# Mutating a nanobody against a Pontibacter putative endonuclease

The target is a putative endonuclease from Pontibacter.

Target sequence: MQPNQHANHFYVYILGDQSQPQLSIGISENLLQQMAGNGSQSGQFKLVYYEHYDLEEVARVREYRIKSAAPEDHFRLVESMNPNWLDLTDTLS

Starting nanobody, numbered sequentially: QLQLVESGGGLVQAGGSMRLSCAASRNILLYVIGWHRQAPGKQRELVAKIRVGRTDYADSVKGRFTISRDNTKNTVYLQMNSLKVEDTAVYYCAARNYLTSETYWGQGTQVTVSS

The two are predicted to dock like this:
Amino acid sequence: MQPNQHANHFYVYILGDQSQPQLSIGISENLLQQMAGNGSQSGQFKLVYYEHYDLEEVARVREYRIKSAAPEDHFRLVESMNPNWLDLTDTLS
Amino acid sequence: QLQLVESGGGLVQAGGSMRLSCAASRNILLYVIGWHRQAPGKQRELVAKIRVGRTDYADSVKGRFTISRDNTKNTVYLQMNSLKVEDTAVYYCAARNYLTSETYWGQGTQVTVSS
């Protein structure tokens, strides 16, 4: 039995660029490590939304659908789970 | 940073209409944009605000004022109808950045409603 073969983690996320206000969508297998790297820029990027998936194919379809939507839909998606626009980095576990 | 320039104020008779404009120096999608007003001797009060999918109004202006925005022109409007003398104030445009919570203010435009 190989540990971790069934524990893959895929995050579809939305970042807010605090220096030039805009949202960017991406996918990551290690969102916590990615956000730690962003910390070297003293909070330029804020994690405002994420979804977790066990399967890459599901996460990729979801990312595509989000990226294909209008910017207003990205805003509504963030507010559906994060109406106060908090930095969600501390919720990663 | 974000700059806001109000225009459209002036003198108007009670019962009349006026439209204020707030031109922003950059895209406003990630801002809550609002109009505030300050009458002589009074505290500044929120009149109306607009964000994606929602508008909110002070009770004193509901049904008479309409806030709207044109994202292609980075401009927010306040249509003021059925104006009353008590609507006389300096009207300020304000924008709050969703990501940073920073607030930016315009210079204000005077609206005077005469009876």

Every structure and binding outcome here comes from prediction, and none has been measured.

## Mutant 1: L30W

When L30W is introduced into the starting nanobody, predicted binding improves. In CDR1, leucine rests against target P21, Q22 and L23. Tryptophan keeps those contacts and also reaches target F75, so its larger ring probably spans the patch better. Binder L29 gains F75 too, while binder L99 loses target Q18. This mutant becomes the parent, the best design so far.

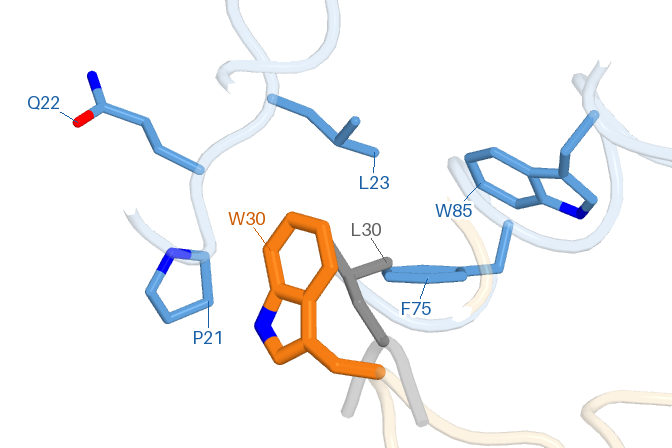
L30W beside target P21, Q22, L23 and F75, with the old side chain gray, the new one orange and target residues blue. The close-ups each come from a single predicted structure, whose polar contacts are dashed; the discussion ignores those that don't recur across predictions.

## Mutant 2: R51K

Introduced into the parent, R51K produces essentially no change in predicted binding. This CDR2 arginine hydrogen-bonds to the backbone of target P83, whereas lysine forms a salt bridge with target E79. The exchange seems roughly even, and the parent stays.

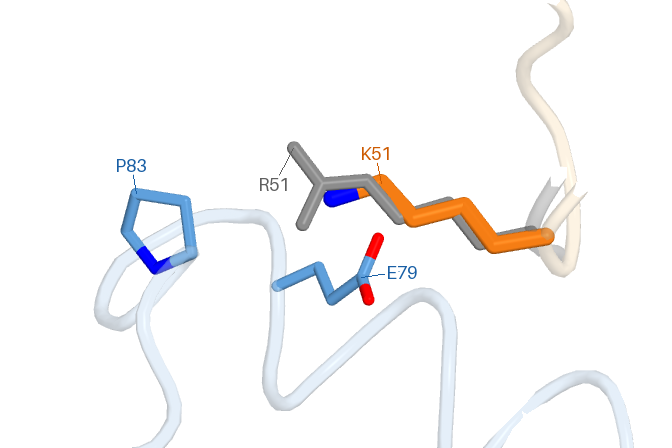
R51K with target E79 and P83.

## Mutant 3: Y98P+T100A

Once Y98P+T100A is made, the modelled interaction is severely undermined. In the parent's CDR3, Y98 lies against target F75 and W85 and hydrogen-bonds to E79, while binder T100 touches target Q18. The mutant cannot be placed reliably. Proline removes the aromatic ring and constrains the loop, either of which could hurt, but alanine may contribute.

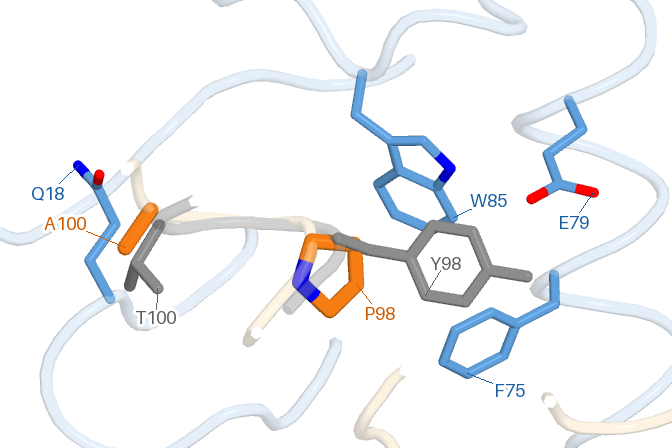
Y98P+T100A with target Q18, F75, E79 and W85.

## Mutant 4: Y98G+T100V

Think of Y98G+T100V as a major downgrade to predicted binding. Again, no dependable complex emerges. Glycine loosens a loop where proline stiffens it, yet both pairs fare badly. Losing the ring against target F75 and W85 is a plausible shared cause, although both also remove the hydroxyl of binder T100.

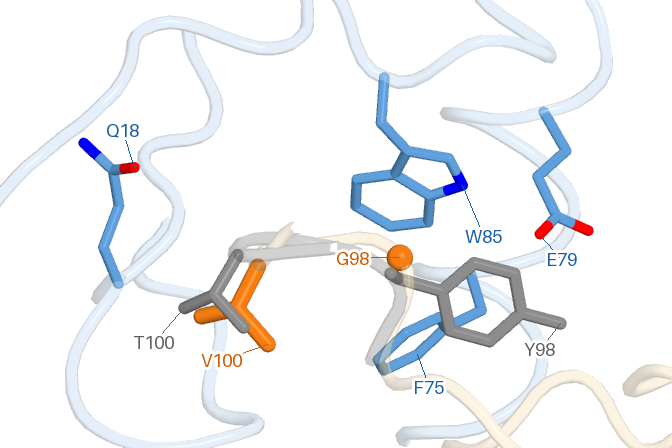
Y98G+T100V with target Q18, F75, E79 and W85.

## Mutant 5: L29Q+V52E

L29Q+V52E: a far worse binder in the prediction. Binder L29 contacts target P71, E72 and F75, and binder V52 contacts E72, F75 and R76 on the same target helix. The mutant's placement is uncertain. Both mutations put polar groups where hydrocarbon met F75, which probably suits that ring poorly.

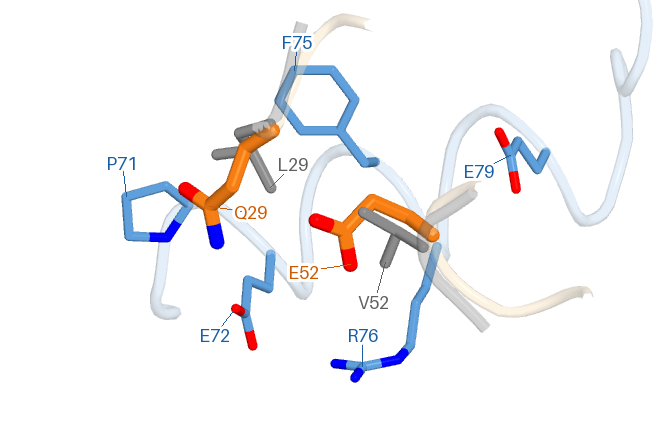
L29Q+V52E overlaid on the parent's pose, with target P71, E72, F75, R76 and E79.

## Mutant 6: G53T+Y98F

The G53T+Y98F variant gains predicted affinity. In CDR2, G53 only grazes target R76. Threonine sits against it and hydrogen-bonds to target E79 through both backbone and side chain, and the backbone of binder V52 now bonds to E79 too.

Binder F98 keeps target W85 but loses tyrosine's bond to E79 and, in this model, the F75 contact. The new CDR2 bonds look like the source of the gain, though neither mutation is tested alone. Both carry forward.

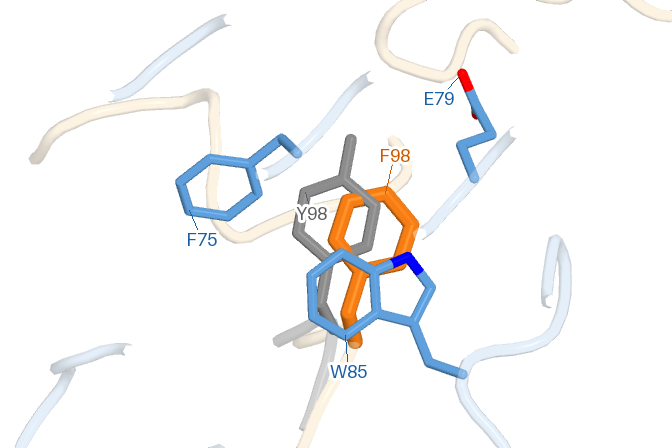
Y98F with target F75, E79 and W85.

## Mutant 7: R54A

When R54A is introduced into the parent, predicted binding declines. This CDR2 arginine only brushes target E79, and alanine makes no lasting contact. Binder V52 and T53 lose their backbone bonds to E79, although binder F98 regains target F75. In this parent, arginine may help position the loop.

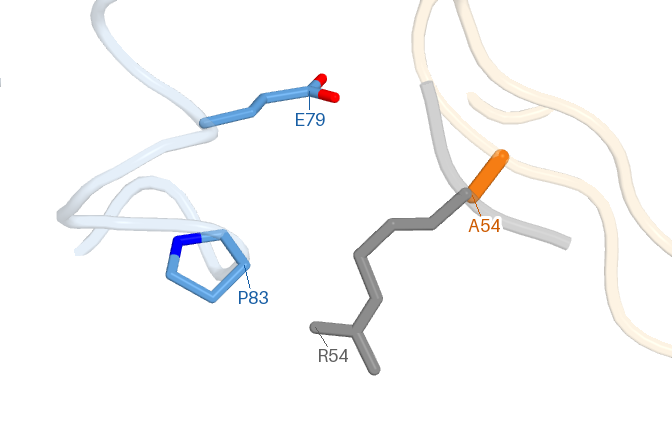
R54A with target E79 and P83.

## Mutant 8: V52K+L99Y

Introduced into the parent, V52K+L99Y produces a large loss in predicted binding. Binder V52 lies against target F75 and R76. In CDR3, L99 touches target G16 and W85 and makes a backbone hydrogen bond to K46. With no trustworthy mutant structure, the causes are inferred: lysine may be repelled by R76, and tyrosine may not fit leucine's space.

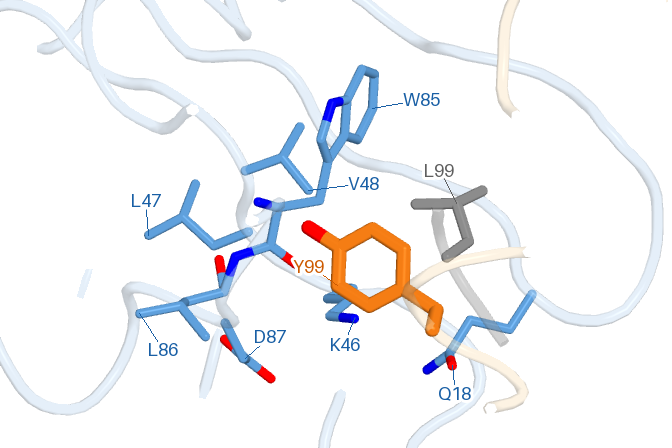
L99Y overlaid on the parent's pose, with target Q18, K46, V48 and W85.

## Mutant 9: L29R+R51V

Once L29R+R51V is made, the computed interaction is greatly weakened, and no clear binding mode remains. Arginine brings charge to where binder L29 meets target E72 and F75. Valine cannot reproduce binder R51's hydrogen bond to the target P83 backbone. Either change could be responsible.

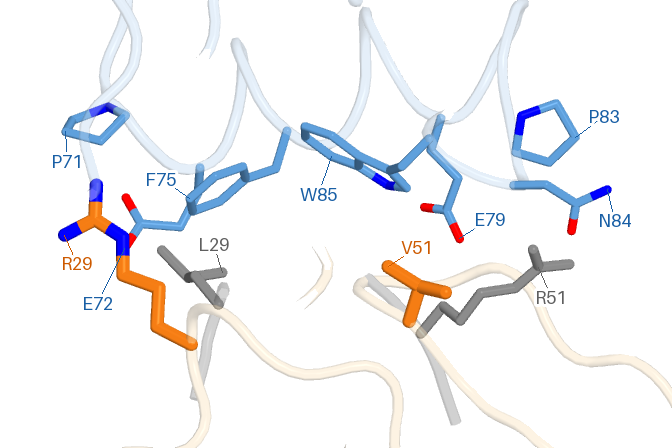
L29R+R51V with target E72, F75, E79 and P83.

## Mutant 10: R54Y

R54Y is a downgrade to predicted binding. Arginine's glancing contact with target E79 disappears, and tyrosine finds no steady partner, so bulk alone seems no substitute. Binder R69 also ends up near target R76, where the like charges may repel.

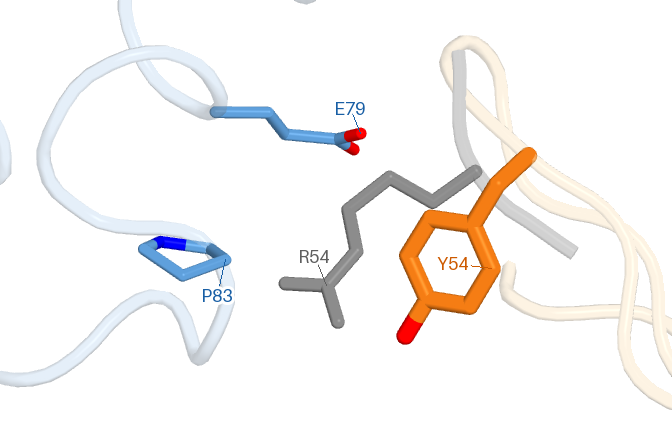
R54Y with target E79 and P83.

## Mutant 11: L29K+W30Y

L29K+W30Y: a much worse binder, as modelled. Both original CDR1 residues touch target F75, and binder W30 also covers target P21, Q22 and L23. The mutant has no reliable placement. A charge beside a smaller ring probably covers this largely nonpolar surface less well.

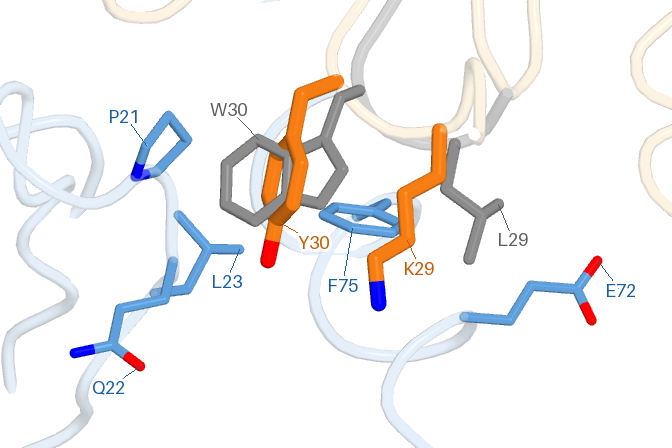
L29K+W30Y with target P21, Q22, L23, E72 and F75.

## Mutant 12: W30Y+L99N

The W30Y+L99N variant loses much of its predicted affinity, and its contacts cannot be assigned with confidence. Tyrosine shrinks the ring spanning target P21 and F75, while asparagine puts a polar amide where leucine met target G16 and W85. Hydrophobic contact plausibly suffers in both loops.

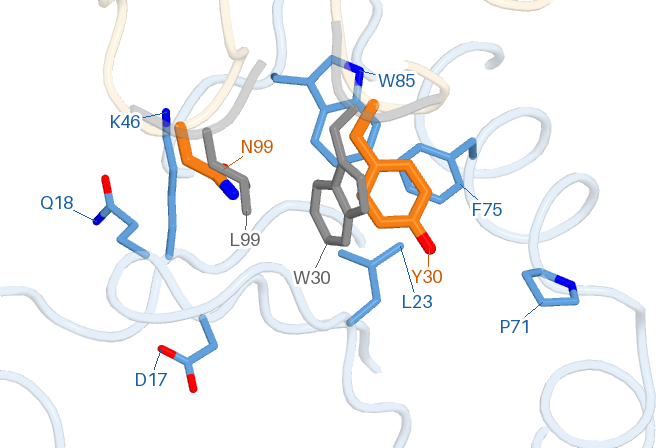
W30Y+L99N overlaid on the parent's pose, with target L23, K46, F75 and W85.

## Mutant 13: R54G+F98Y+L99F

When R54G+F98Y+L99F is introduced, predicted binding declines sharply, leaving no convincing complex. Tyrosine at binder position 98 was compatible with earlier parents, so suspicion falls more on the other mutations. Glycine may loosen CDR2 near target E79, and phenylalanine may crowd leucine's site by target G16 and W85.

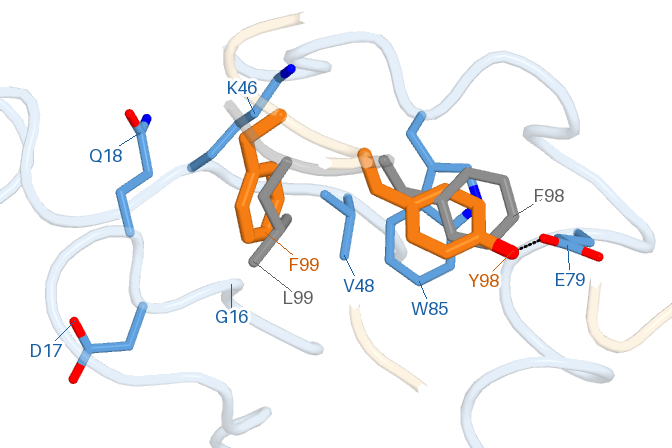
F98Y+L99F with target G16, K46, E79 and W85.

## Mutant 14: V32S+R51K+S101G

Introduced into the parent, V32S+R51K+S101G produces a gain in predicted binding. Binder K51 keeps arginine's bond to the target P83 backbone and adds one to target N84. Binder R54 settles against target E79 and P83, and binder L99 reaches target D17.

Binder positions 32 (CDR1) and 101 (CDR3) make no persistent target contact before or after, so contacts do not explain their role. R51K alone was neutral in an earlier parent, so the credit cannot be assigned to it. All three carry forward.

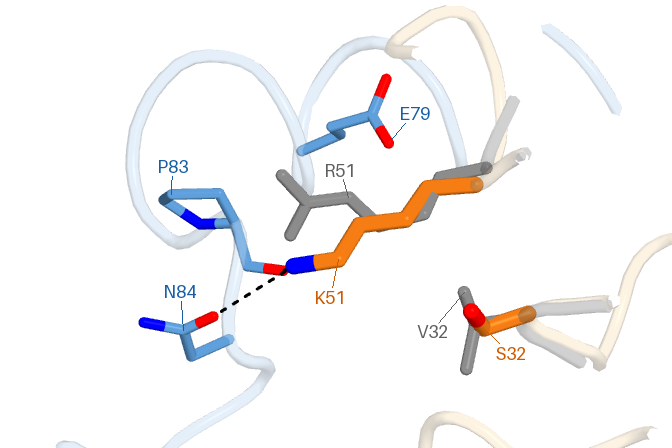
V32S+R51K with target E79, P83 and N84.

## Mutant 15: W30V+F98Y

Once W30V+F98Y is made, the predicted interaction is weakened. Valine keeps target P21 and F75 but loses Q22 and L23, suggesting that tryptophan's reach matters. Tyrosine keeps target W85 but lacks the F75 contact that phenylalanine makes here. Binder K51 also loses its bond to target N84, and binder L99 trades target D17 and Q18 for W85.

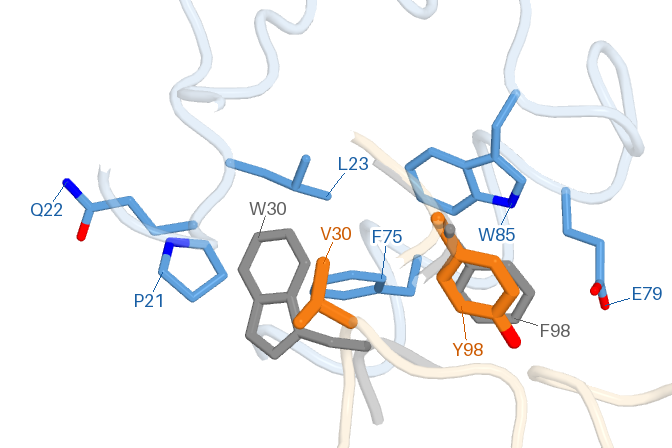
W30V+F98Y with target P21, Q22, L23, F75 and W85.

## Mutant 16: V52E

Think of V52E as a severe downgrade to expected binding. Valine nestles against target F75, R76 and E79, with a backbone bond to E79, whereas the mutant cannot be confidently positioned. Burying a carboxylate beside F75 and the acidic E79 probably costs more than R76 can repay. This mutation may also have been enough to sink mutant 5.

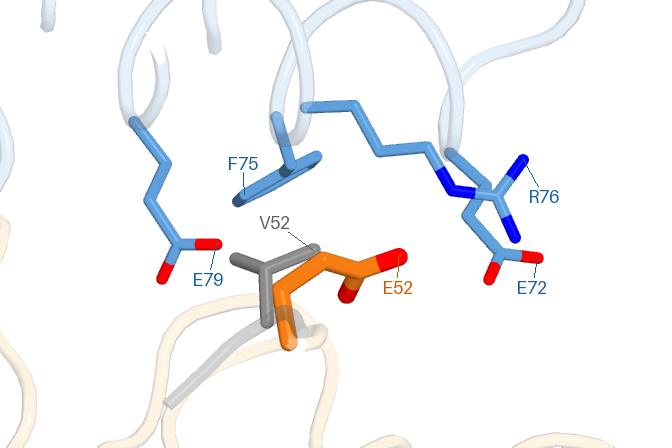
V52E overlaid on the parent's pose, with target E72, F75, R76 and E79.

## Mutant 17: L29K+T53L

L29K+T53L: a far worse predicted binder. Lysine retains target F75 but loses P71 and E72. Leucine at binder position 53 touches target R76 and E79 and keeps the backbone bond, but has no hydroxyl for threonine's side-chain bond to E79. Binder N71 also loses a hydrogen bond to target E72. Both mutations may contribute.

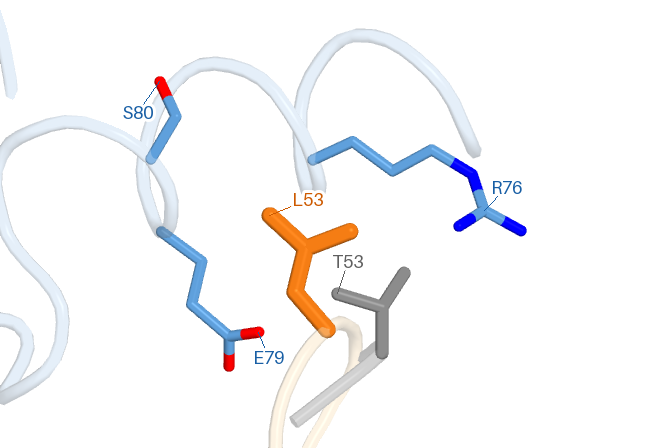
T53L with target R76, E79 and S80.

## Mutant 18: V52I+R54A

The V52I+R54A variant gains predicted affinity. Isoleucine keeps valine's contacts with target F75, R76 and E79, perhaps filling the space more fully. Alanine gives up arginine's packing against target E79 and P83 but makes a backbone bond to E79. Binder K51 gains contact with target E79 and binder L99 with target W85, while binder N71 loses its bond to target E72.

R54A alone hurt an earlier parent, so either isoleucine outweighs its cost or the changed surroundings suit alanine. Both mutations are kept.

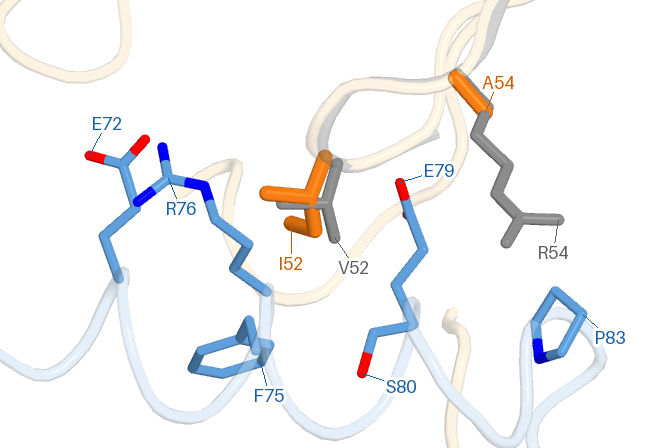
V52I+R54A with target F75, R76, E79 and P83.

## The final design and what the target wants

Mutant 18 is the best design overall, with far better predicted binding than the start and a confidently modelled interface. It carries L30W+V32S+R51K+V52I+G53T+R54A+Y98F+S101G.

Final sequence: QLQLVESGGGLVQAGGSMRLSCAASRNILWYSIGWHRQAPGKQRELVAKIKITATDYADSVKGRFTISRDNTKNTVYLQMNSLKVEDTAVYYCAARNFLTGETYWGQGTQVTVSS

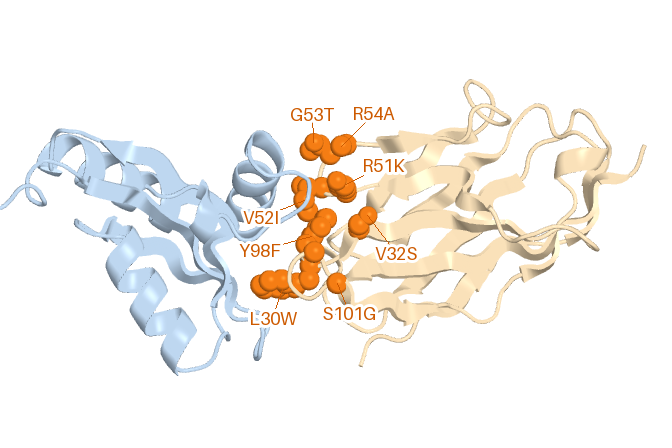
The final complex, with the target pale blue, the binder pale orange and side chains that differ from the start as orange spheres.

The predictions favor hydrophobic cover around target F75: leucine at binder position 29, valine or isoleucine at 52, and tryptophan at 30, which extends to target P21, Q22 and L23. Beside target W85, they favor an aromatic ring at binder position 98 and leucine at 99.

The favored polar contacts come mainly from CDR2. The backbone of binder residues 52 to 54 and the T53 hydroxyl bond to target E79, while a long basic side chain at binder position 51 reaches target P83 and, as lysine in the final design, N84. The preference at binder position 54 may depend on its neighbors.

The clearest thing to avoid in the binder is glutamate at 52. The predictions also disfavor lysine there, polar or charged residues at 29, smaller residues at 30, proline or glycine at 98, and aromatics or asparagine at 99, although each of those is seen only alongside other mutations.